# Interface edits in a minibinder against a Chloroflexota thioredoxin

Binding the active-site face of a thioredoxin means covering exposed nonpolar side chains while accommodating the backbone polar groups and charges among them. This problem was explored with an 80-residue minibinder against the thioredoxin of a Chloroflexota bacterium.

Target sequence: MAEVEYITKNDFETKVLGSELPVLVDFTAAWCGPCKMVSPLVEELAGDWEGKARVYKMDVDSNPNLPVQYGVMGIPALLLFVKGAVAARVAGFKPKKQLLKTFESHL

Starting binder: GYLVTLQFKHSKEVEQFIRDAARKHGIRYEIRVEENKDGHLSSVADLWVPSKRTLDAFFEDVREYFTANGLFANIPIEPQ

Predicted complex (target, then binder):
Amino acid sequence: MAEVEYITKNDFETKVLGSELPVLVDFTAAWCGPCKMVSPLVEELAGDWEGKARVYKMDVDSNPNLPVQYGVMGIPALLLFVKGAVAARVAGFKPKKQLLKTFESHL
Amino acid sequence: GYLVTLQFKHSKEVEQFIRDAARKHGIRYEIRVEENKDGHLSSVADLWVPSKRTLDAFFEDVREYFTANGLFANIPIEPQ
Repeated sequence: MAEVEYITKNDFETKVLGSELPVLVDFTAAWCGPCKMVSPLVEELAGDWEGKARVYKMDVDSNPNLPVQYGVMGIPALLLFVKGAVAARVAGFKPKKQLLKTFESHL
Repeated sequence: GYLVTLQFKHSKEVEQFIRDAARKHGIRYEIRVEENKDGHLSSVADLWVPSKRTLDAFFEDVREYFTANGLFANIPIEPQ
């Protein structure tokens, strides 16, 4: 099983919007080259943030409407949800140091 | 000028849209299909864009089409 769970539009309200913890969502697709570079960093964050935030992936090809609702058209895109609202986001590949700088103040 | 490489899920229909949009804006292009290690196919367009003004206009057309059809690209195409 993959270490970072994939969610769908059907899980989103409960697992992301209804979460007691901050939730990072990695919007991704299997054909996407830069997404493969981001995936291991997202796995590291999931480990680093155990107990502090939840981390999920969503396949945009299987779930096209929800990412567009949040203004995602380019992937990879990482969005941090806090109490049901987007608190921060990163578009495209960024190194781990930049991801931590962007997201950790919201945890 | 700019070299922009746009990758999206493999689709002959979307490839044709990209050709038409590139021609509309005077952009030289080459399109190929790539397969990754896991067998997933993508379309890859290399675009030689002469100016930022042309790039912005081209991305406006791409953004409209991709939004209308639930499509995604490997780089940010959202308005800045």

The site comprised target loops around Trp31, Val60 and Met73, with helical residues around Pro34 and Pro64. All structures and changes in binding were computed, not measured. Each step edited the template, meaning the best design so far, and only improvements were carried forward. Residues belong to the binder unless assigned to the target.

## Step 1: Gln7→Leu and Phe8→Tyr

In strand 1, Gln7 lay against target Trp31 and hydrogen-bonded to the backbone of target Trp31 and Gly33, while Phe8 grazed that tryptophan. Binding was predicted to deteriorate sharply versus the template. Leu7 and Tyr8 kept the nonpolar contacts, and Lys9 gained a salt bridge to target Asp61. However, the glutamine's hydrogen bonds vanished, as did those from Ala73 to target Met73 and Glu78 to target Gly74, plausibly explaining the decline.

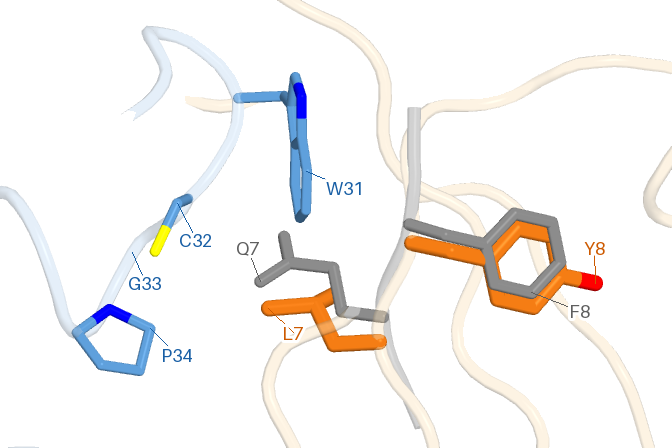
Gln7→Leu and Phe8→Tyr beside target Trp31 to Pro34, with old side chains gray, new ones orange and target residues blue. Here and below, any dashes link polar atoms that lie close in one sampled model; some don't hold up in repeat predictions, and the text doesn't count them.

## Step 2: Phe72→Val and Ile77→Val

Loop residue Phe72 sat among target Val60, Pro64, Pro67, Val68, Val72, Met73 and Ile75; Ile77, in strand 4, touched target Met73. Once both valines were present, predicted affinity was far lower. No reliable bound arrangement emerged, perhaps because the smaller side chains covered too little nonpolar surface.

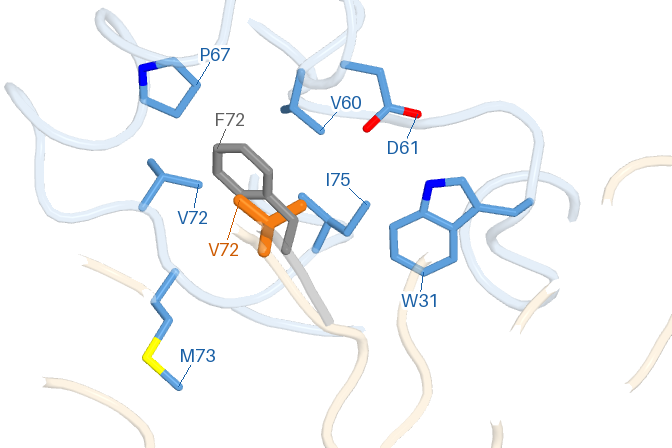
Phe72→Val among target Val60, Pro67, Val72, Met73 and Ile75.

## Step 3: Asp38→Glu, Gly70→Ser and Asn74→Arg

In the loops, Asp38 formed a salt bridge with target Lys36 and Gly70 skimmed target Pro64; Asn74, in strand 4, met target Pro34. Predicted affinity after these edits was reduced. The new residues kept those partners, Ser70 hydrogen-bonded to target Asn65, and Phe66 reached target Met73. Losses elsewhere may have outweighed this: Gln7 released target Gly33, Phe72 left target Ile75, and Ile77 left target Met73.

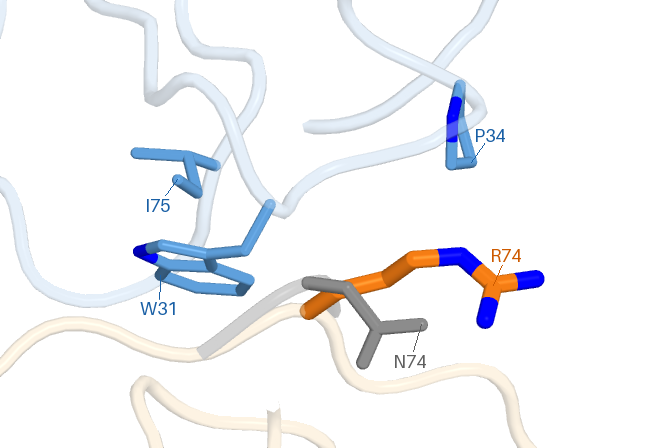
Asn74→Arg near target Trp31, Pro34 and Ile75.

## Step 4: Lys9→Phe

Lys9, in strand 1, rested on target Trp31. Modelled binding deteriorated greatly versus the template. Phe9 still touched the tryptophan, but Glu78 detached from target Met73 and Gly74. A flexible, positive side chain may suit this spot near target Asp61 better than a rigid ring.

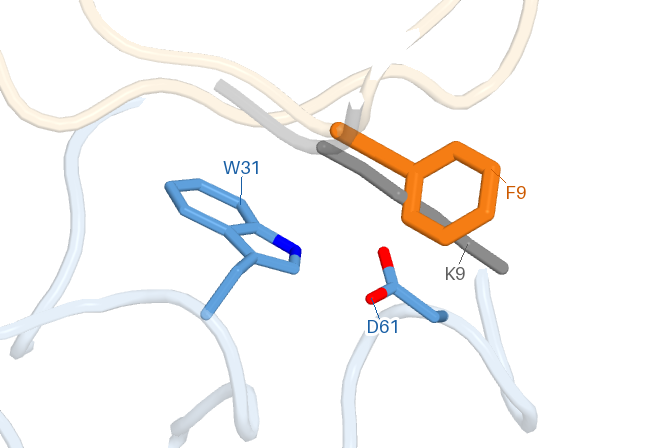
Lys9→Phe beside target Trp31 and Asp61.

## Step 5: Ala73→Glu and Asn74→Asp

The backbone of loop residue Ala73 hydrogen-bonded to that of target Met73 and Ile75, and Asn74 touched target Pro34. With both acids in the sequence, computed affinity was much lower. The binder could not be placed confidently, possibly reflecting the cost of burying charge where the backbones met.

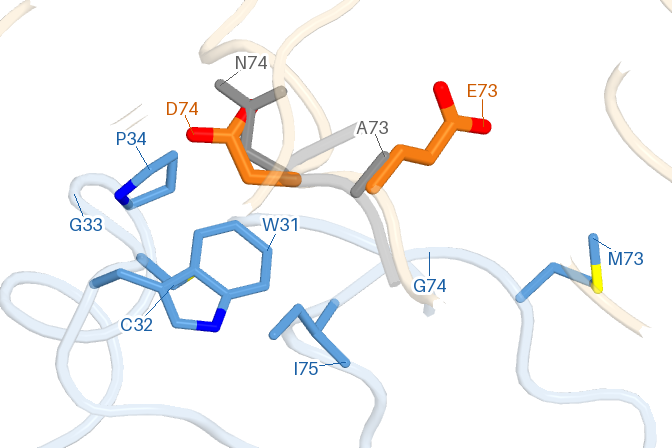
Ala73→Glu and Asn74→Asp with target Trp31, Pro34, Met73 and Ile75.

## Step 6: Lys9→Tyr and Ile77→Tyr

Lys9 contacted target Trp31, and Ile77 contacted target Met73. Expected affinity after the pair was greatly reduced. No dependable complex was obtained. An aromatic at position 9 may again have fitted poorly, although either edit could have been responsible.

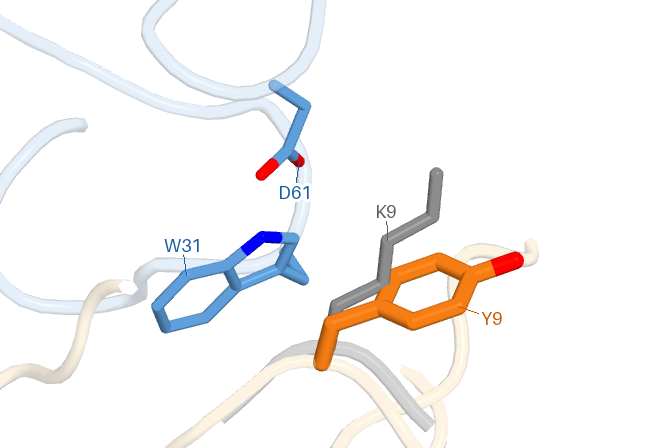
Lys9→Tyr beside target Trp31 and Asp61.

## Step 7: Glu78→Leu

Glu78, in strand 4, lay against target Met73 and hydrogen-bonded to the backbone of target Met73 and Gly74. Predicted binding held steady versus the template, which was retained. Leu78 made no lasting contact, and Phe66 replaced Ile77 against target Met73. The glutamate's bonds therefore seemed dispensable, and an unlikely explanation for step 4.

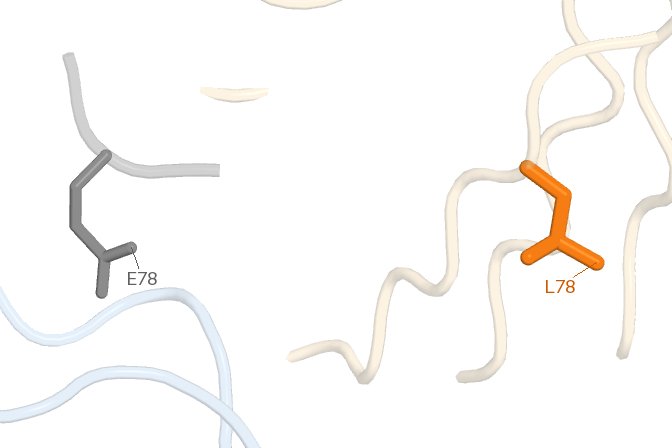
Glu78→Leu, with the old binder laid onto the new pose and no target residue near enough to draw.

## Step 8: His10→Tyr, Asp38→Glu and His40→Tyr

Loop residue His10 had no stable target contact, Asp38 paired with target Lys36, and His40, in strand 3, covered target Ala30 and Trp31. Once these edits were in place, predicted affinity was higher, and the variant became the template. The contacts were unchanged and did not explain the gain. Tyr40 may have covered the tryptophan better, but its contribution was not isolated.

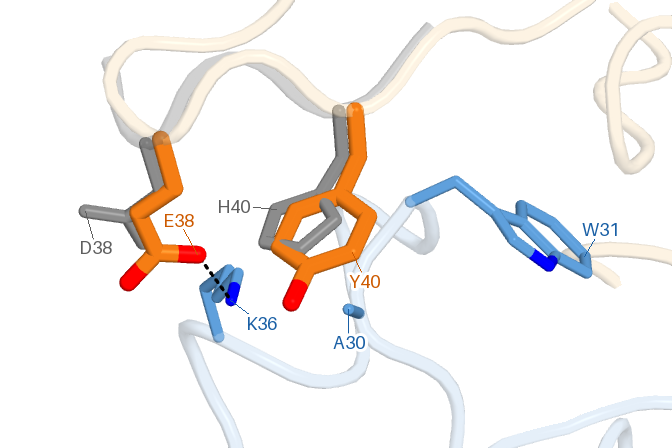
His40→Tyr and Asp38→Glu with target Ala30, Trp31 and Lys36.

## Step 9: Phe72→Ile, Ala73→Phe and Ile77→Arg

Phe72 occupied the target's nonpolar patch, Ala73 paired with its backbone, and Ile77 touched target Met73. Computed affinity after these edits was severely reduced. The binding mode became uncertain; reshaping adjacent central residues may have spoiled the fit.

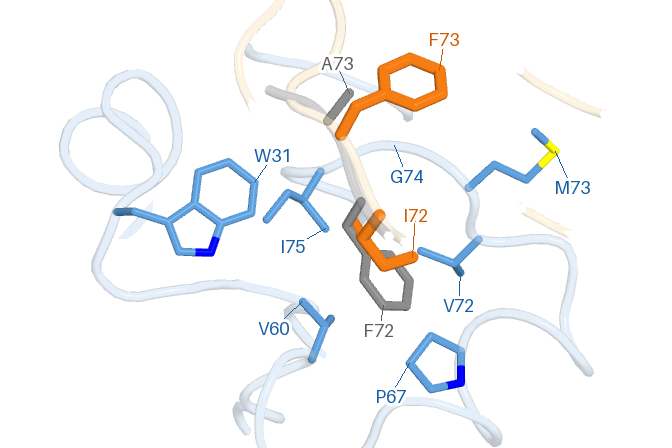
Phe72→Ile and Ala73→Phe near target Trp31, Val60, Pro67, Met73 and Ile75.

## Step 10: Phe8→Tyr and Phe72→Glu

Phe8 brushed target Trp31, whereas Phe72 was extensively engaged with the nonpolar patch. Binding was predicted to deteriorate steeply versus the template. Tyr8 remained peripheral and Glu72 only grazed target Val68 and Met73. The binder shifted, losing contacts from strand 4 to target Pro34, Met73 and Ala91. A carboxylate probably matched this surface poorly.

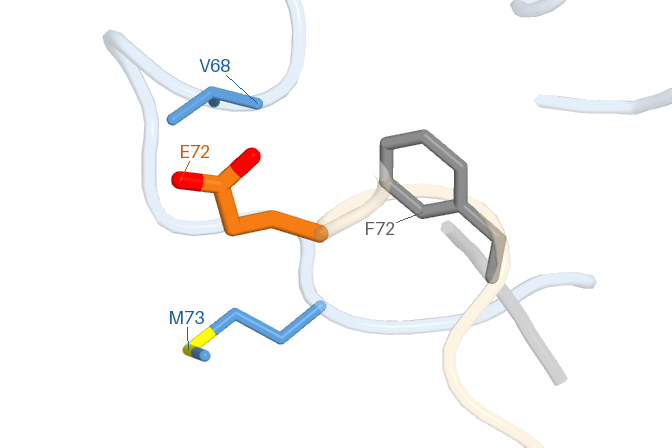
Phe72→Glu near target Val68 and Met73, with the old binder laid onto the new pose.

## Step 11: Gln7→Glu, Tyr40→Arg and Glu78→Lys

Gln7 and Tyr40 both met target Trp31, and Glu78 bonded to target Met73 and Gly74. With these edits installed, modelled affinity was far lower. Glu7 lost its hydrogen bond to target Trp31, Arg40 touched only target Ala30, and Lys78 disengaged. The binder moved, separating Glu38 from target Lys36 and Pro76 from target Ala91. A poorer fit around the tryptophan was one plausible cause.

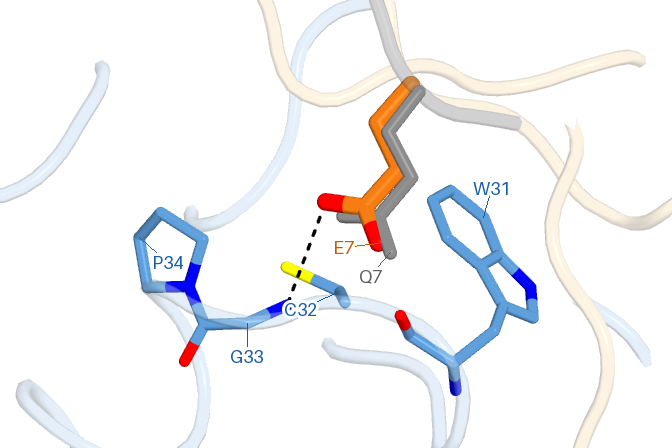
Gln7→Glu beside target Trp31 to Pro34.

## Step 12: Gly70→Leu

Gly70, lacking a side chain, scarcely reached target Pro64. Predicted binding improved over the template, and the edit was carried forward. Leu70 settled against target Pro64 and Val68, probably extending the nonpolar area buried beside Phe72.

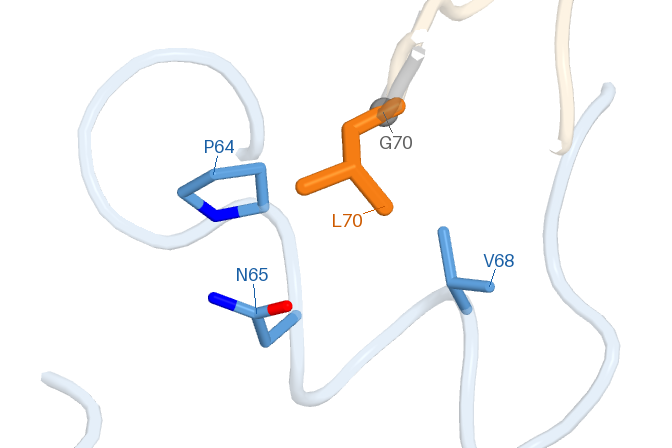
Gly70→Leu with target Pro64, Asn65 and Val68.

## Step 13: Asn36→Trp, Thr67→Tyr and Ile77→Tyr

Asn36, in strand 2, hydrogen-bonded to the backbone of target Ala30. Ile77 touched target Met73, as did Thr67, faintly, from helix 2. Once the aromatics were introduced, expected affinity was much lower. No trustworthy pose was found, so crowding remained only a conjecture.

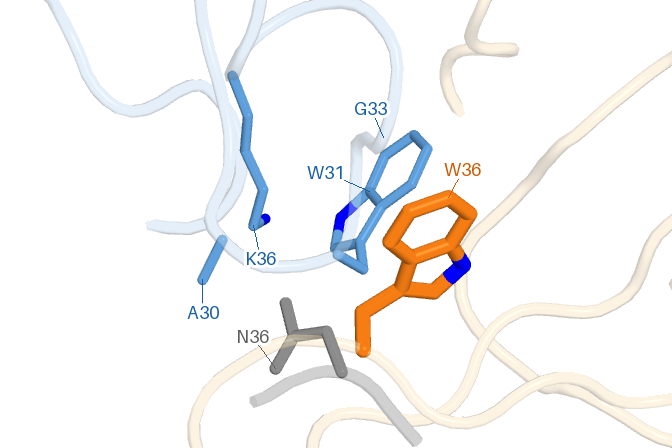
Asn36→Trp near target Ala30, Trp31, Gly33 and Lys36.

## Step 14: Asn74→Ala

Asn74 leaned on target Pro34. Predicted affinity after the edit was essentially unchanged, and the template stood. Ala74 kept that contact, binder Ile75 engaged target Gly74 and the backbone of target Ile75, and Phe66 reached target Met73. These gains may have offset Phe72 leaving target Ile75 and Pro76 leaving target Ala91 and Gly92.

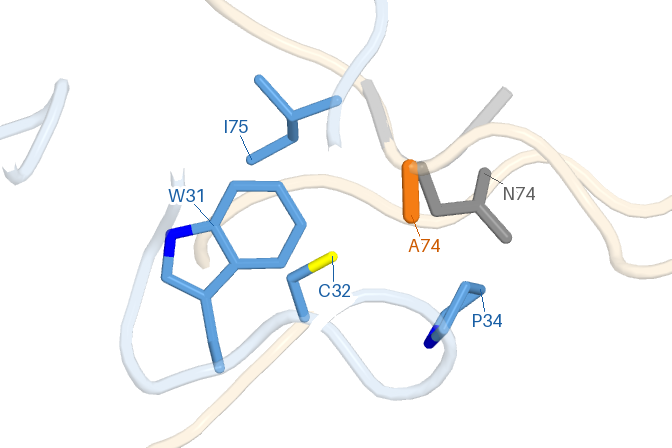
Asn74→Ala near target Trp31, Cys32, Pro34 and Ile75.

## Step 15: Phe8→Trp and Pro76→Glu

Phe8 grazed target Trp31, and Pro76, in strand 4, lay on target Ala91 and Gly92. Modelled binding improved over the template, and both edits were kept. Trp8 stayed marginal and Glu76 merely brushed target Pro34, suggesting an indirect benefit. Asn74 gained a hydrogen bond to the backbone of target Ile75, Leu70 reached target Asn65, and Phe66 met target Met73 as Ile77 and Glu78 left it.

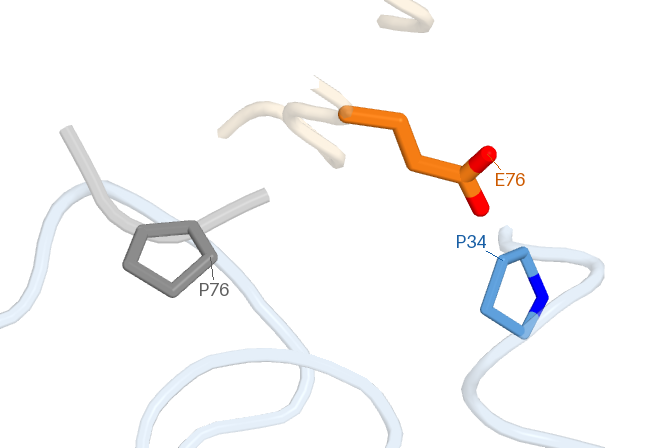
Pro76→Glu near target Pro34, with the old binder laid onto the new pose.

## Step 16: Glu38→His, Asn74→Ser and Glu76→Asp

Glu38 paired with target Lys36, Asn74 engaged target Pro34 and Ile75, and Glu76 skimmed target Pro34. With these edits present, computed affinity was about the same, and they were not kept. Ser74 retained only the proline contact, while His38 and Asp76 had no steady partners. The lost salt bridge and hydrogen bond apparently contributed little.

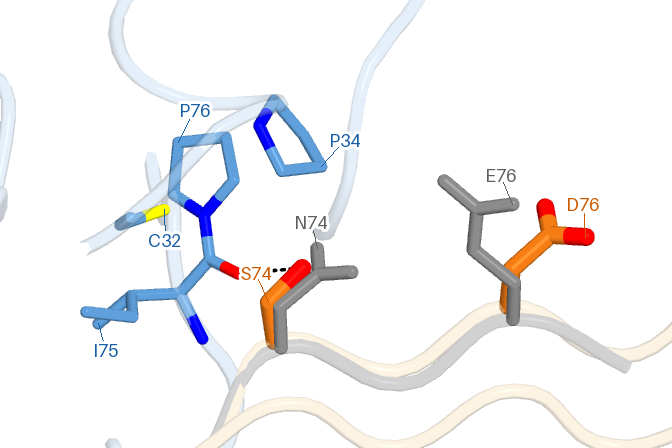
Asn74→Ser and Glu76→Asp near target Cys32, Pro34, Ile75 and Pro76.

## Step 17: Gln7→Leu, Leu70→Val and Phe72→Ala

Gln7 bonded to target Trp31 and Gly33, while Leu70 and Phe72 covered the patch around target Pro64 and Val68. Predicted affinity after these edits was drastically reduced. No convincing complex remained, presumably because hydrogen-bonding capacity and nonpolar bulk were removed together.

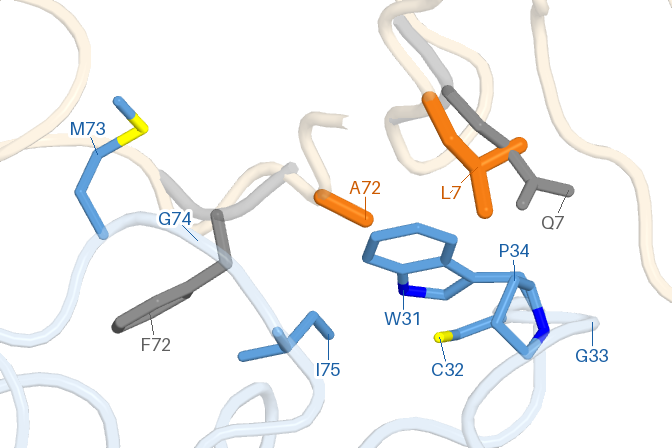
Phe72→Ala and Gln7→Leu near target Trp31, Gly33, Met73 and Ile75, with the variant laid onto the earlier design's pose.

## Step 18: Lys9→Ala and Leu71→Phe

Lys9 rested on target Trp31, and loop residue Leu71 lightly touched target Met73. Binding was predicted to deteriorate versus the template. Ala9 and Phe71 preserved those contacts, leaving the decline unexplained, although loss of the lysine's charge would fit steps 4 and 6.

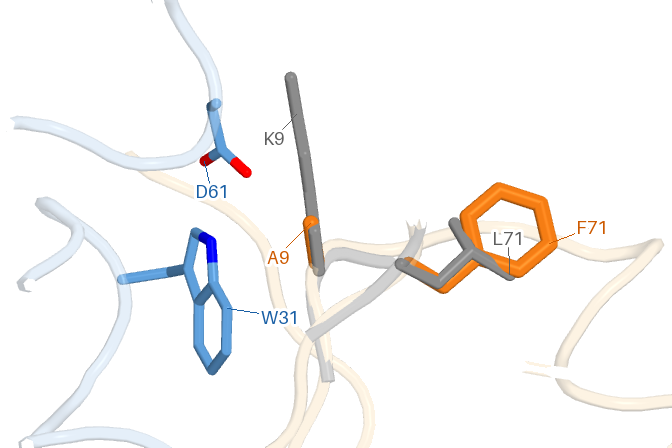
Lys9→Ala and Leu71→Phe, shown with target Trp31 and Asp61.

## Step 19: Trp8→Phe, Leu55→Met and Arg63→Glu

Trp8 brushed target Trp31; in helix 2, Leu55 had no persistent target contact and Arg63 lay against target Met73. Once these edits were made, expected affinity was roughly unchanged, and the template was retained. The new residues behaved like the old, though Leu70 left target Asn65. Position 63 probably acted through its aliphatic stem rather than its charge.

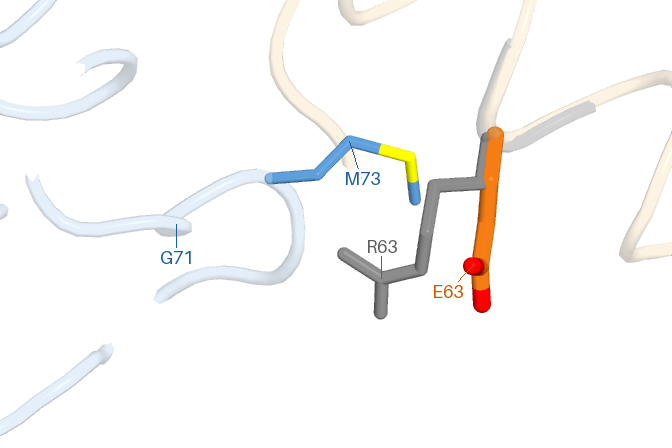
Arg63→Glu beside target Gly71 and Met73.

## The final design

The best design came from step 15 and was predicted to bind far better than the start. It carried Phe8→Trp, His10→Tyr, Asp38→Glu, His40→Tyr, Gly70→Leu and Pro76→Glu.

Final binder: GYLVTLQWKYSKEVEQFIRDAARKHGIRYEIRVEENKEGYLSSVADLWVPSKRTLDAFFEDVREYFTANLLFANIEIEPQ

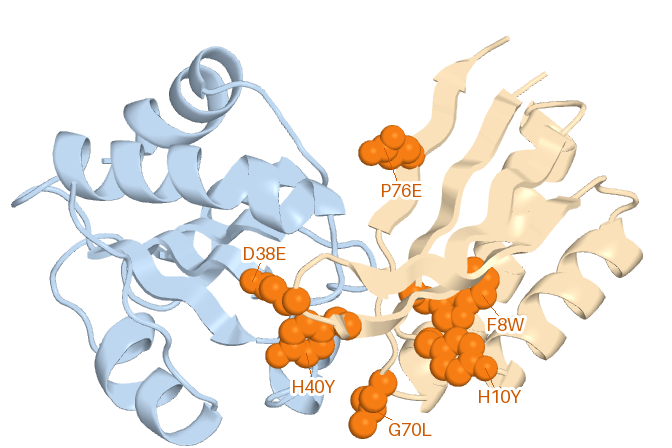
The final complex, with the target pale blue, the binder pale orange and side chains that differ from the start as orange spheres.

## What the predictions favored

On the target's nonpolar patch, the predictions favored phenylalanine at binder position 72, leucine at 70, and a small residue at 73 with its backbone paired to target Met73 and Ile75. Only the benefit of Leu70 was isolated, but every variant lacking Phe72 or Ala73 fared far worse.

Around target Trp31, they favored hydrogen-bonding amides at 7 and 36, lysine at 9 and an aromatic at 40, with the most direct evidence for Lys9. Positions 38, 63, 74, 76 and 78 each tolerated some change, including the loss of polar contacts at 38, 74 and 78.

The predictions argued against shrinking or charging position 72, enlarging 73, and replacing Gln7 or Lys9. Replacing Ile77 also warranted caution, although it was only ever edited alongside other interface residues.